Student: The target is a DUF3368 domain-containing protein from Salinibacter ruber: MEGWDVLVSDTGPLISLESPPTGFQWIRSVLDRLIIPPTVLDEAAHPYEERQAFLEEAGLRRLIDVRRPETRSKADPGSGWHVLDEGEQEAISLARELEYPLLIEETAGRRVAKSLGCEVSGIAGLIDRARQDDFLSFAEATEMWRILLKKNRISESLYQSPVQNE

The starting minibinder is: MSEREEFEELAASAMRNFRDPEAYLAAAKTPLSPEDRRRLSDALHEVLRTRTLSSFFRFLDVLFEVFPDAEARADFLSSMERLNQ

The predicted pose of the binder on its target:
């Protein structure tokens, strides 16, 4: 995960950032810019009815860059592209076009993005990058991971053994 | 890279320097009941033995049960990280 000064993001990671007590404030110490398509902003700001109000309340005003992809990616019909929502499709297209890593959490979207050559991560990986770079202490990262696990923003199936019980 | 492989790398990074559960427990500022000390010791030893995502998250579960307030957890984890140097 080298060169993570600029990322493209889907809606899920933005919503996950509201779960930890620290909200979005720590992410400015890790990133220079978070790029999102207009559809992702609209999805995240839906409860606020105003884009600006969402950005101010989330503390993202000077971090977020809203950008429309110029070219829509097209994946093979059997790839699962068609089951992705519009925000995911636009975020993947944008990440591919700009050649920046993509924050995306849902399994189907991650699989499609990887098949199109995107570097992907979720919010748990971004927190660990911030810990490795000394922007978060181990204690701070641990608190955030545990809160995300309790709110099901990190899949609990990831920490269980893949044994025959399932 | 699969989703599981990604999270296993996260756990490996976080656990890289774990090595001495008894030193960590001896340095704990918050007193622990004998039962809570044993639970935390067992979880830390399982992390050392397996170094798996499962063992790491089970350690986090025990940590949050044994130290119910965030200051106590932060003190323990900071001491642990310092001793890992």
């Amino acid at each position: 995960m080298e060169g993570w000064d600029v990322l493209v993001s889907d809606t899920g990671p933005l919503i996950s950032l509201e779960s930890p007590p620290t909200g979005f404030q720590w992410i400015r110490s890790v990133l220079d810019r978070l790029i999102i398509p207009p559809t992702v902003l609209d999805e995240a700001a839906h409860p606020y009815e105003e884009r600006q109000a969402f950005l101010e309340e989330a503390g993202l005003r000077r971090l977020i860059d809203v950008r429309r992809p110029e070219t829509r990616s097209k994946a093979d019909p059997g790839s699962g592209w068609h089951v992705l929502d519009e925000g995911e499709q636009e975020a993947i297209s944008l990440a591919r076009e700009l050649e920046y890593p993509l924050l995306i959490e849902e399994t189907a979207g991650r699989r499609v993005a990887k098949s199109l050559g995107c570097e992907v991560s979720g919010i748990a990986g971004l927190i660990d990058r911030a810990r490795q770079d000394d922007f978060l202490s181990f204690a701070e990262a641990t608190e955030m991971w545990r809160i995300l696990l309790k709110k099901n923003r990190i899949s609990e199936s990831l920490y269980q053994s893949p044994v025959q019980n399932e | 890279m699969s989703e599981r492989e990604e999270f296993e790398e996260l756990a490996a990074s976080a656990m890289r320097n774990f090595r001495d559960p008894e030193a960590y427990l001896a340095a704990a500022k918050t007193p622990l009941s004998p039962e809570d000390r044993r639970r935390l010791s067992d979880a830390l030893h399982e992390v050392l033995r397996t170094r798996t995502l499962s063992s790491f998250f089970r350690f986090l579960d025990v940590l949050f049960e044994v130290f119910p307030d965030a200051e106590a957890r932060a003190d323990f984890l900071s001491s642990m990280e310092r001793l890992n140097q």

Tutor: Every structure and every effect on binding here comes from computation, and none is measured experimentally.

Student: What does R4G do in the binder's first helix?

Tutor: It scores about level with the start, which stays in place. R4 hydrogen-bonds to the backbone of target S157 and L158 and rests against L158. The variant cannot be placed reliably, but the arginine seems dispensable.

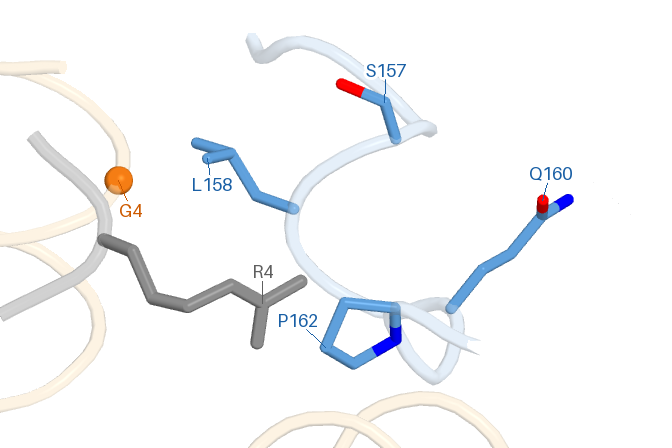
R4G overlaid on the earlier pose near target S157 and L158, with the old side chain gray, the new residue orange and target residues blue. Each close-up shows one of several predicted models, with close polar atoms joined by dashes; the text counts only contacts that most of the models share.

Student: And F57W, in helix 4?

Tutor: It is predicted to impair binding and is dropped. F57 sits against target L149 and Y159. The larger tryptophan may not fit there, though its position is uncertain.

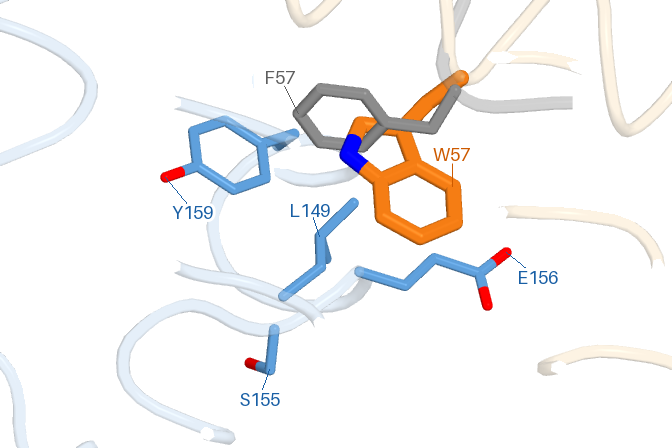
F57W beside target L149 and Y159.

Student: What about E6Q, F7V and R73Y together?

Tutor: They score below the start. E6 forms a salt bridge with target R110 and a hydrogen bond to S121, F7 touches target A124, I154 and L158, and R73 pairs with target E143. Losing charges and hydrophobic bulk could each hurt, but there is no dependable structure, and no single edit can be blamed.

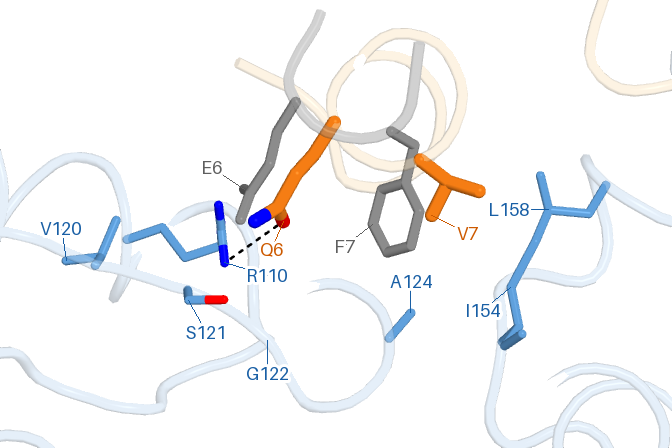
F7V and E6Q near target R110, S121, A124, I154 and L158.

Student: How does R4A fare?

Tutor: Predicted binding is essentially unchanged, so R4 stays. Alanine still touches target L158 but loses the backbone hydrogen bonds. The binder shifts, bringing F7 against target W145, while S13 loses its bonds to target D128 and R131. As with glycine, the long side chain appears unnecessary.

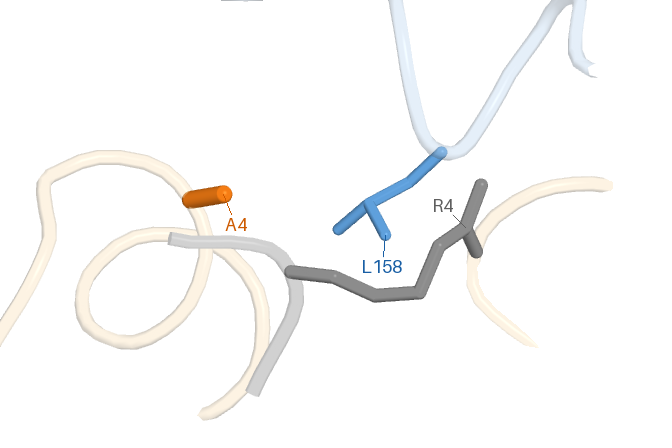
R4A beside target L158, with the old binder overlaid on the new pose.

Student: What happens with A70R, in helix 5?

Tutor: It is predicted to destabilize the complex. A70 only grazes target E143. An arginine near that glutamate might look attractive, but the variant has no trustworthy pose, and the contacts don't explain the loss.

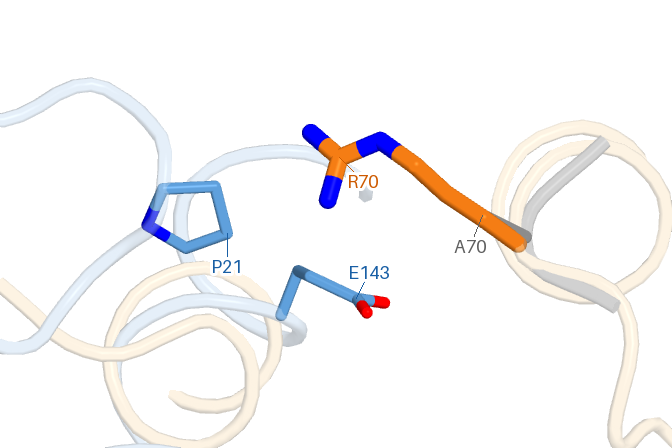
A70R overlaid on the earlier pose near target P21 and E143.

Student: And R73M, on the same helix?

Tutor: It scores below the start, which remains the best design so far. Its geometry is uncertain, but neutral methionine cannot replace the salt bridge to target E143, suggesting that this charge pair matters.

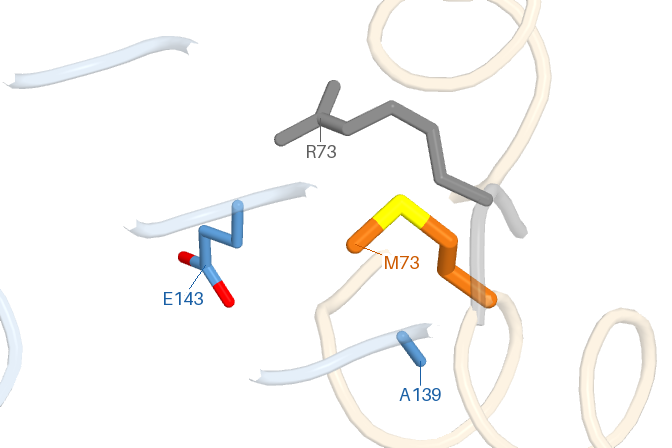
R73M near target A139 and E143.

Student: What does E3H do in helix 1?

Tutor: It scores far above the start and becomes the best design so far. E3 lies against target L158, whereas H3, in a shifted pose, meets target E105 and hydrogen-bonds to N152. Binder E6 gains contacts with target G122 and G125, and F7 leaves target I154 and L158 and gains L148. The benefit may come from this reseating more than from histidine itself.

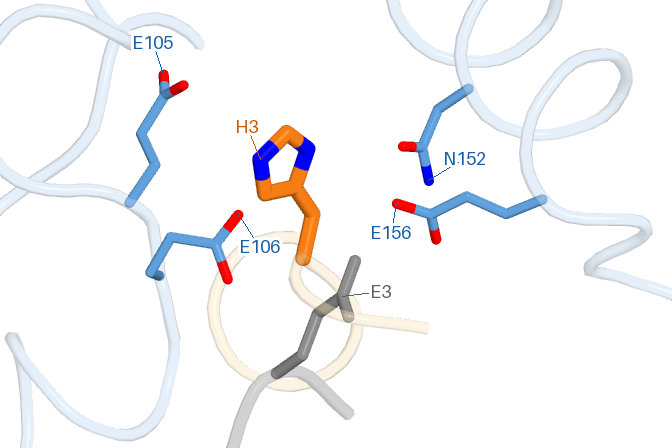
E3H near target E105 and N152, with the old binder overlaid on the new pose.

Student: Building on that, what about A14Q?

Tutor: It scores about the same and is not kept. Glutamine preserves alanine's contact with target W145 and adds a hydrogen bond to D128. However, binder S13 loses its own bond to that aspartate and F18 leaves target F138, so gains and losses may cancel.

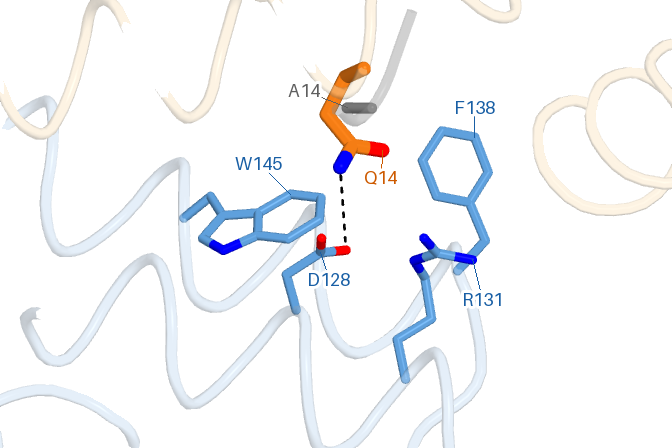
A14Q among target D128, R131, F138 and W145.

Student: And F7L?

Tutor: This step is predicted to improve binding and is carried forward. F7 lies against target L148, L149 and N152, while leucine meets I154 and L158 as the pose moves again. Binder M1 reaches target K114, and H3 loses target E105 and N152. Leucine may simply settle more easily into this hydrophobic patch.

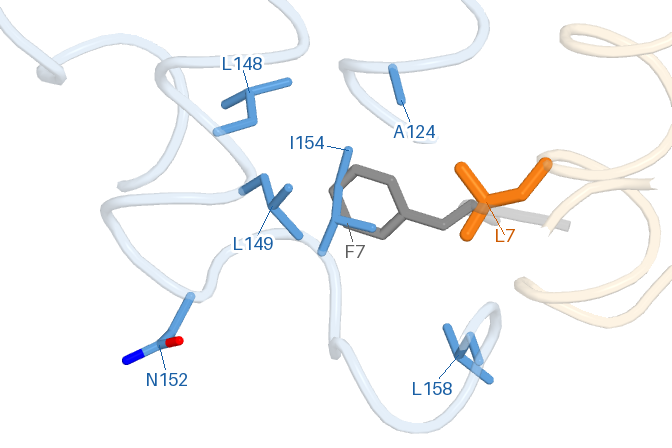
F7L near target L148, L149, N152, I154 and L158.

Student: What comes of combining M1I, L7V and L77R?

Tutor: The combination scores far below the best design so far and yields no reliable structure. It alters the residues touching target K114, I154 and L158, and puts a charge where L77 nestles against target F138, A139 and T142. Burying that charge could be costly, but the edits aren't separated.

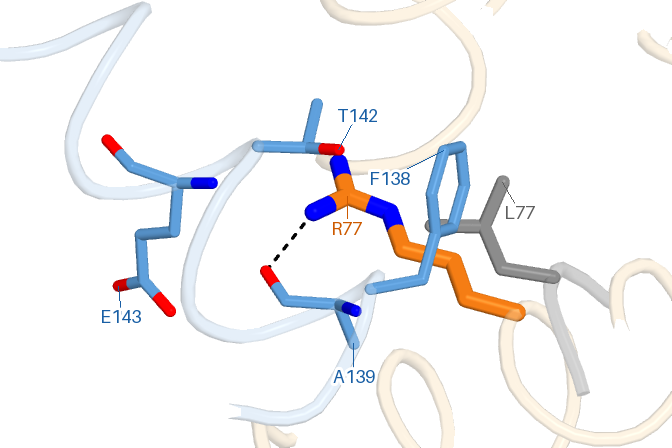
L77R beside target F138, A139 and T142.

Student: How about N17V, in helix 1?

Tutor: It is predicted to impair binding greatly and is dropped. N17 has no consistent partner, and valine reaches target F138. Yet binder F18 and F56 both lose that ring, so the new contact may come at the expense of existing ones.

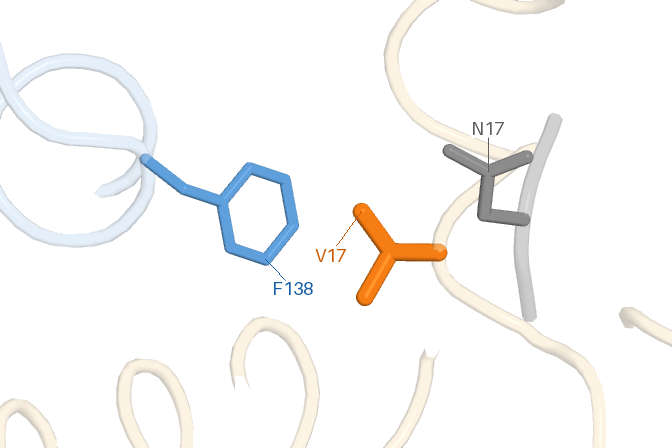
N17V beside target F138, with the old binder overlaid on the new pose.

Student: What does A14Q do now that L7 is present?

Tutor: It scores far below the best design so far. Glutamine keeps target W145 and hydrogen-bonds to D128 and R131, but binder M1, E6 and L7 lose target K114, S121 and L158, respectively. Accommodating it here may loosen the start of the helix.

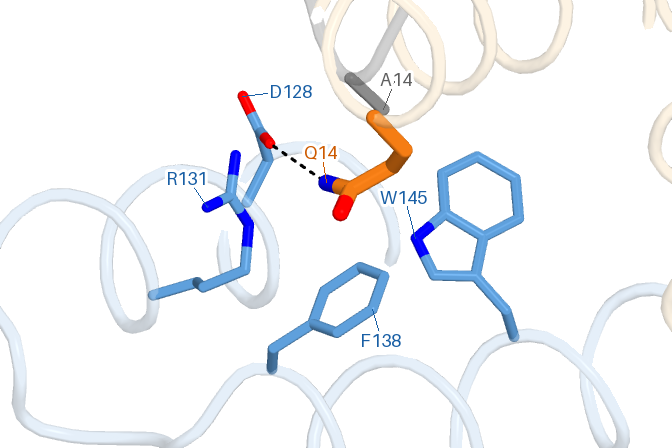
A14Q near target D128, R131 and W145.

Student: And L77I?

Tutor: That edit is predicted to destabilize the complex strongly, so leucine stays. Isoleucine branches closer to the backbone and may fit poorly against target F138, A139 and T142, though no firm pose supports that inference.

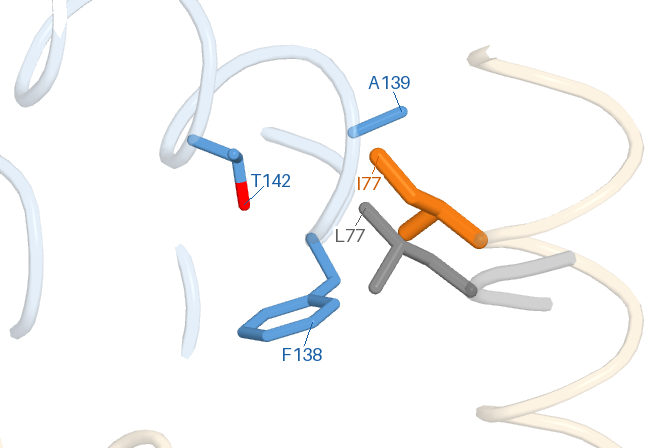
L77I beside target F138, A139 and T142.

Student: What if L10A, A14Q and N17V come together?

Tutor: They score above the best design so far, and all three are kept. A10 retains leucine's contacts with target A124, D128 and W145. Q14 leaves target W145 to lie against F138 and hydrogen-bond to R131, T142 and the F138 backbone. V17 also meets target F138, and binder A11 gains target W145.

A14Q and N17V each score far lower alone on the same parent. A smaller residue at position 10 may let the helix settle to accommodate them, but L10A is never tried alone, so the credit belongs to the combination.

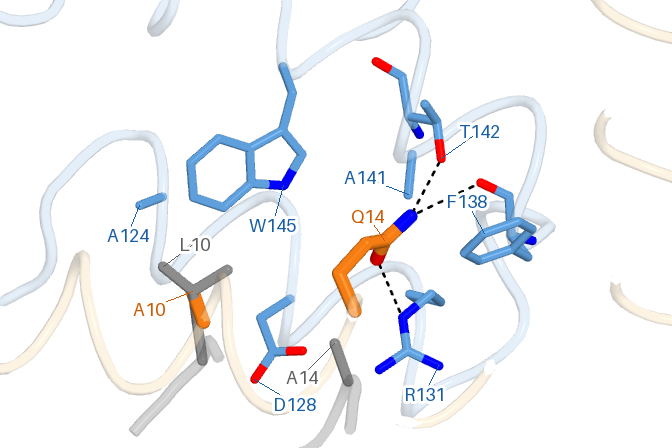
A14Q and L10A among target A124, D128, R131, F138, T142 and W145.

Student: What about F56I, in helix 4?

Tutor: It is predicted to impair binding severely and is discarded. F56 leans against target W145. The variant's placement is unresolved, but isoleucine probably cannot reproduce that broad aromatic contact.

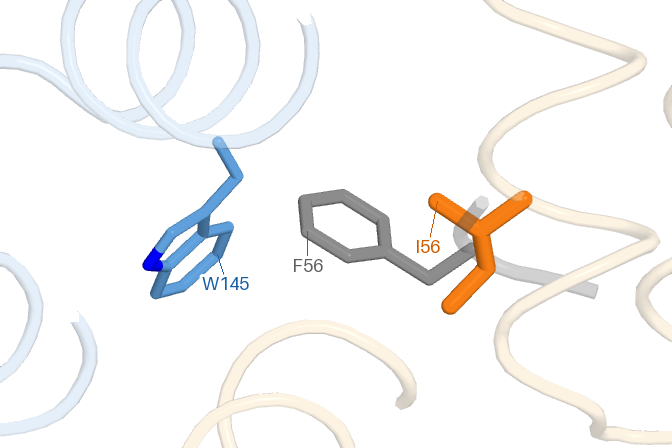
F56I beside target W145.

Student: And H3E, restoring the original residue?

Tutor: It scores about level, so H3 stays. Histidine touches target E105 and R110. Glutamate sits close to the like-charged E105 but forms a salt bridge with target K151, which may compensate. Histidine's earlier advantage seems to depend on the surrounding sequence and pose.

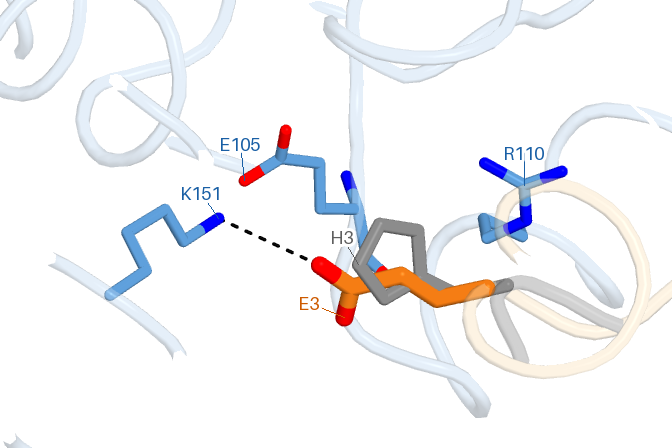
H3E near target E105, R110 and K151.

Student: Which design is best overall?

Tutor: The one carrying E3H, F7L, L10A, A14Q and N17V. It scores far above the start, and its interface is predicted with confidence: MSHREELEEAAASQMRVFRDPEAYLAAAKTPLSPEDRRRLSDALHEVLRTRTLSSFFRFLDVLFEVFPDAEARADFLSSMERLNQ

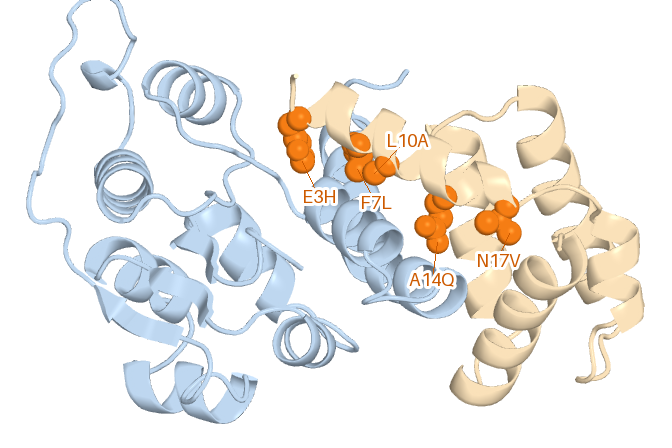
The final complex, with the target pale blue, the binder pale orange and side chains that differ from the start as orange spheres.

Student: What does this target want from a binder?

Tutor: The predictions favor hydrophobic cover over target W145, L148 and L149, supplied by binder L7, A10, F56, F57 and L60, and over target F138, supplied by V17, F18 and L77. Shape appears to matter, with leucine preferred at binder positions 7 and 77 and phenylalanine at 56 and 57.

Around that core they favor complementary charges, with binder E6, D61 and R73 facing target R110, R153 and E143, respectively. Binder S13 and Q14 add hydrogen bonds to target R131, and Q14 and V17 are favored as a set with the small A10. Binder position 4 tolerates small residues, while the preference at 3 depends on context.

They argue against isoleucine at 56 or 77, tryptophan at 57, arginine at 70, removing the charge at 73, and adding a contact that displaces its neighbors' contacts.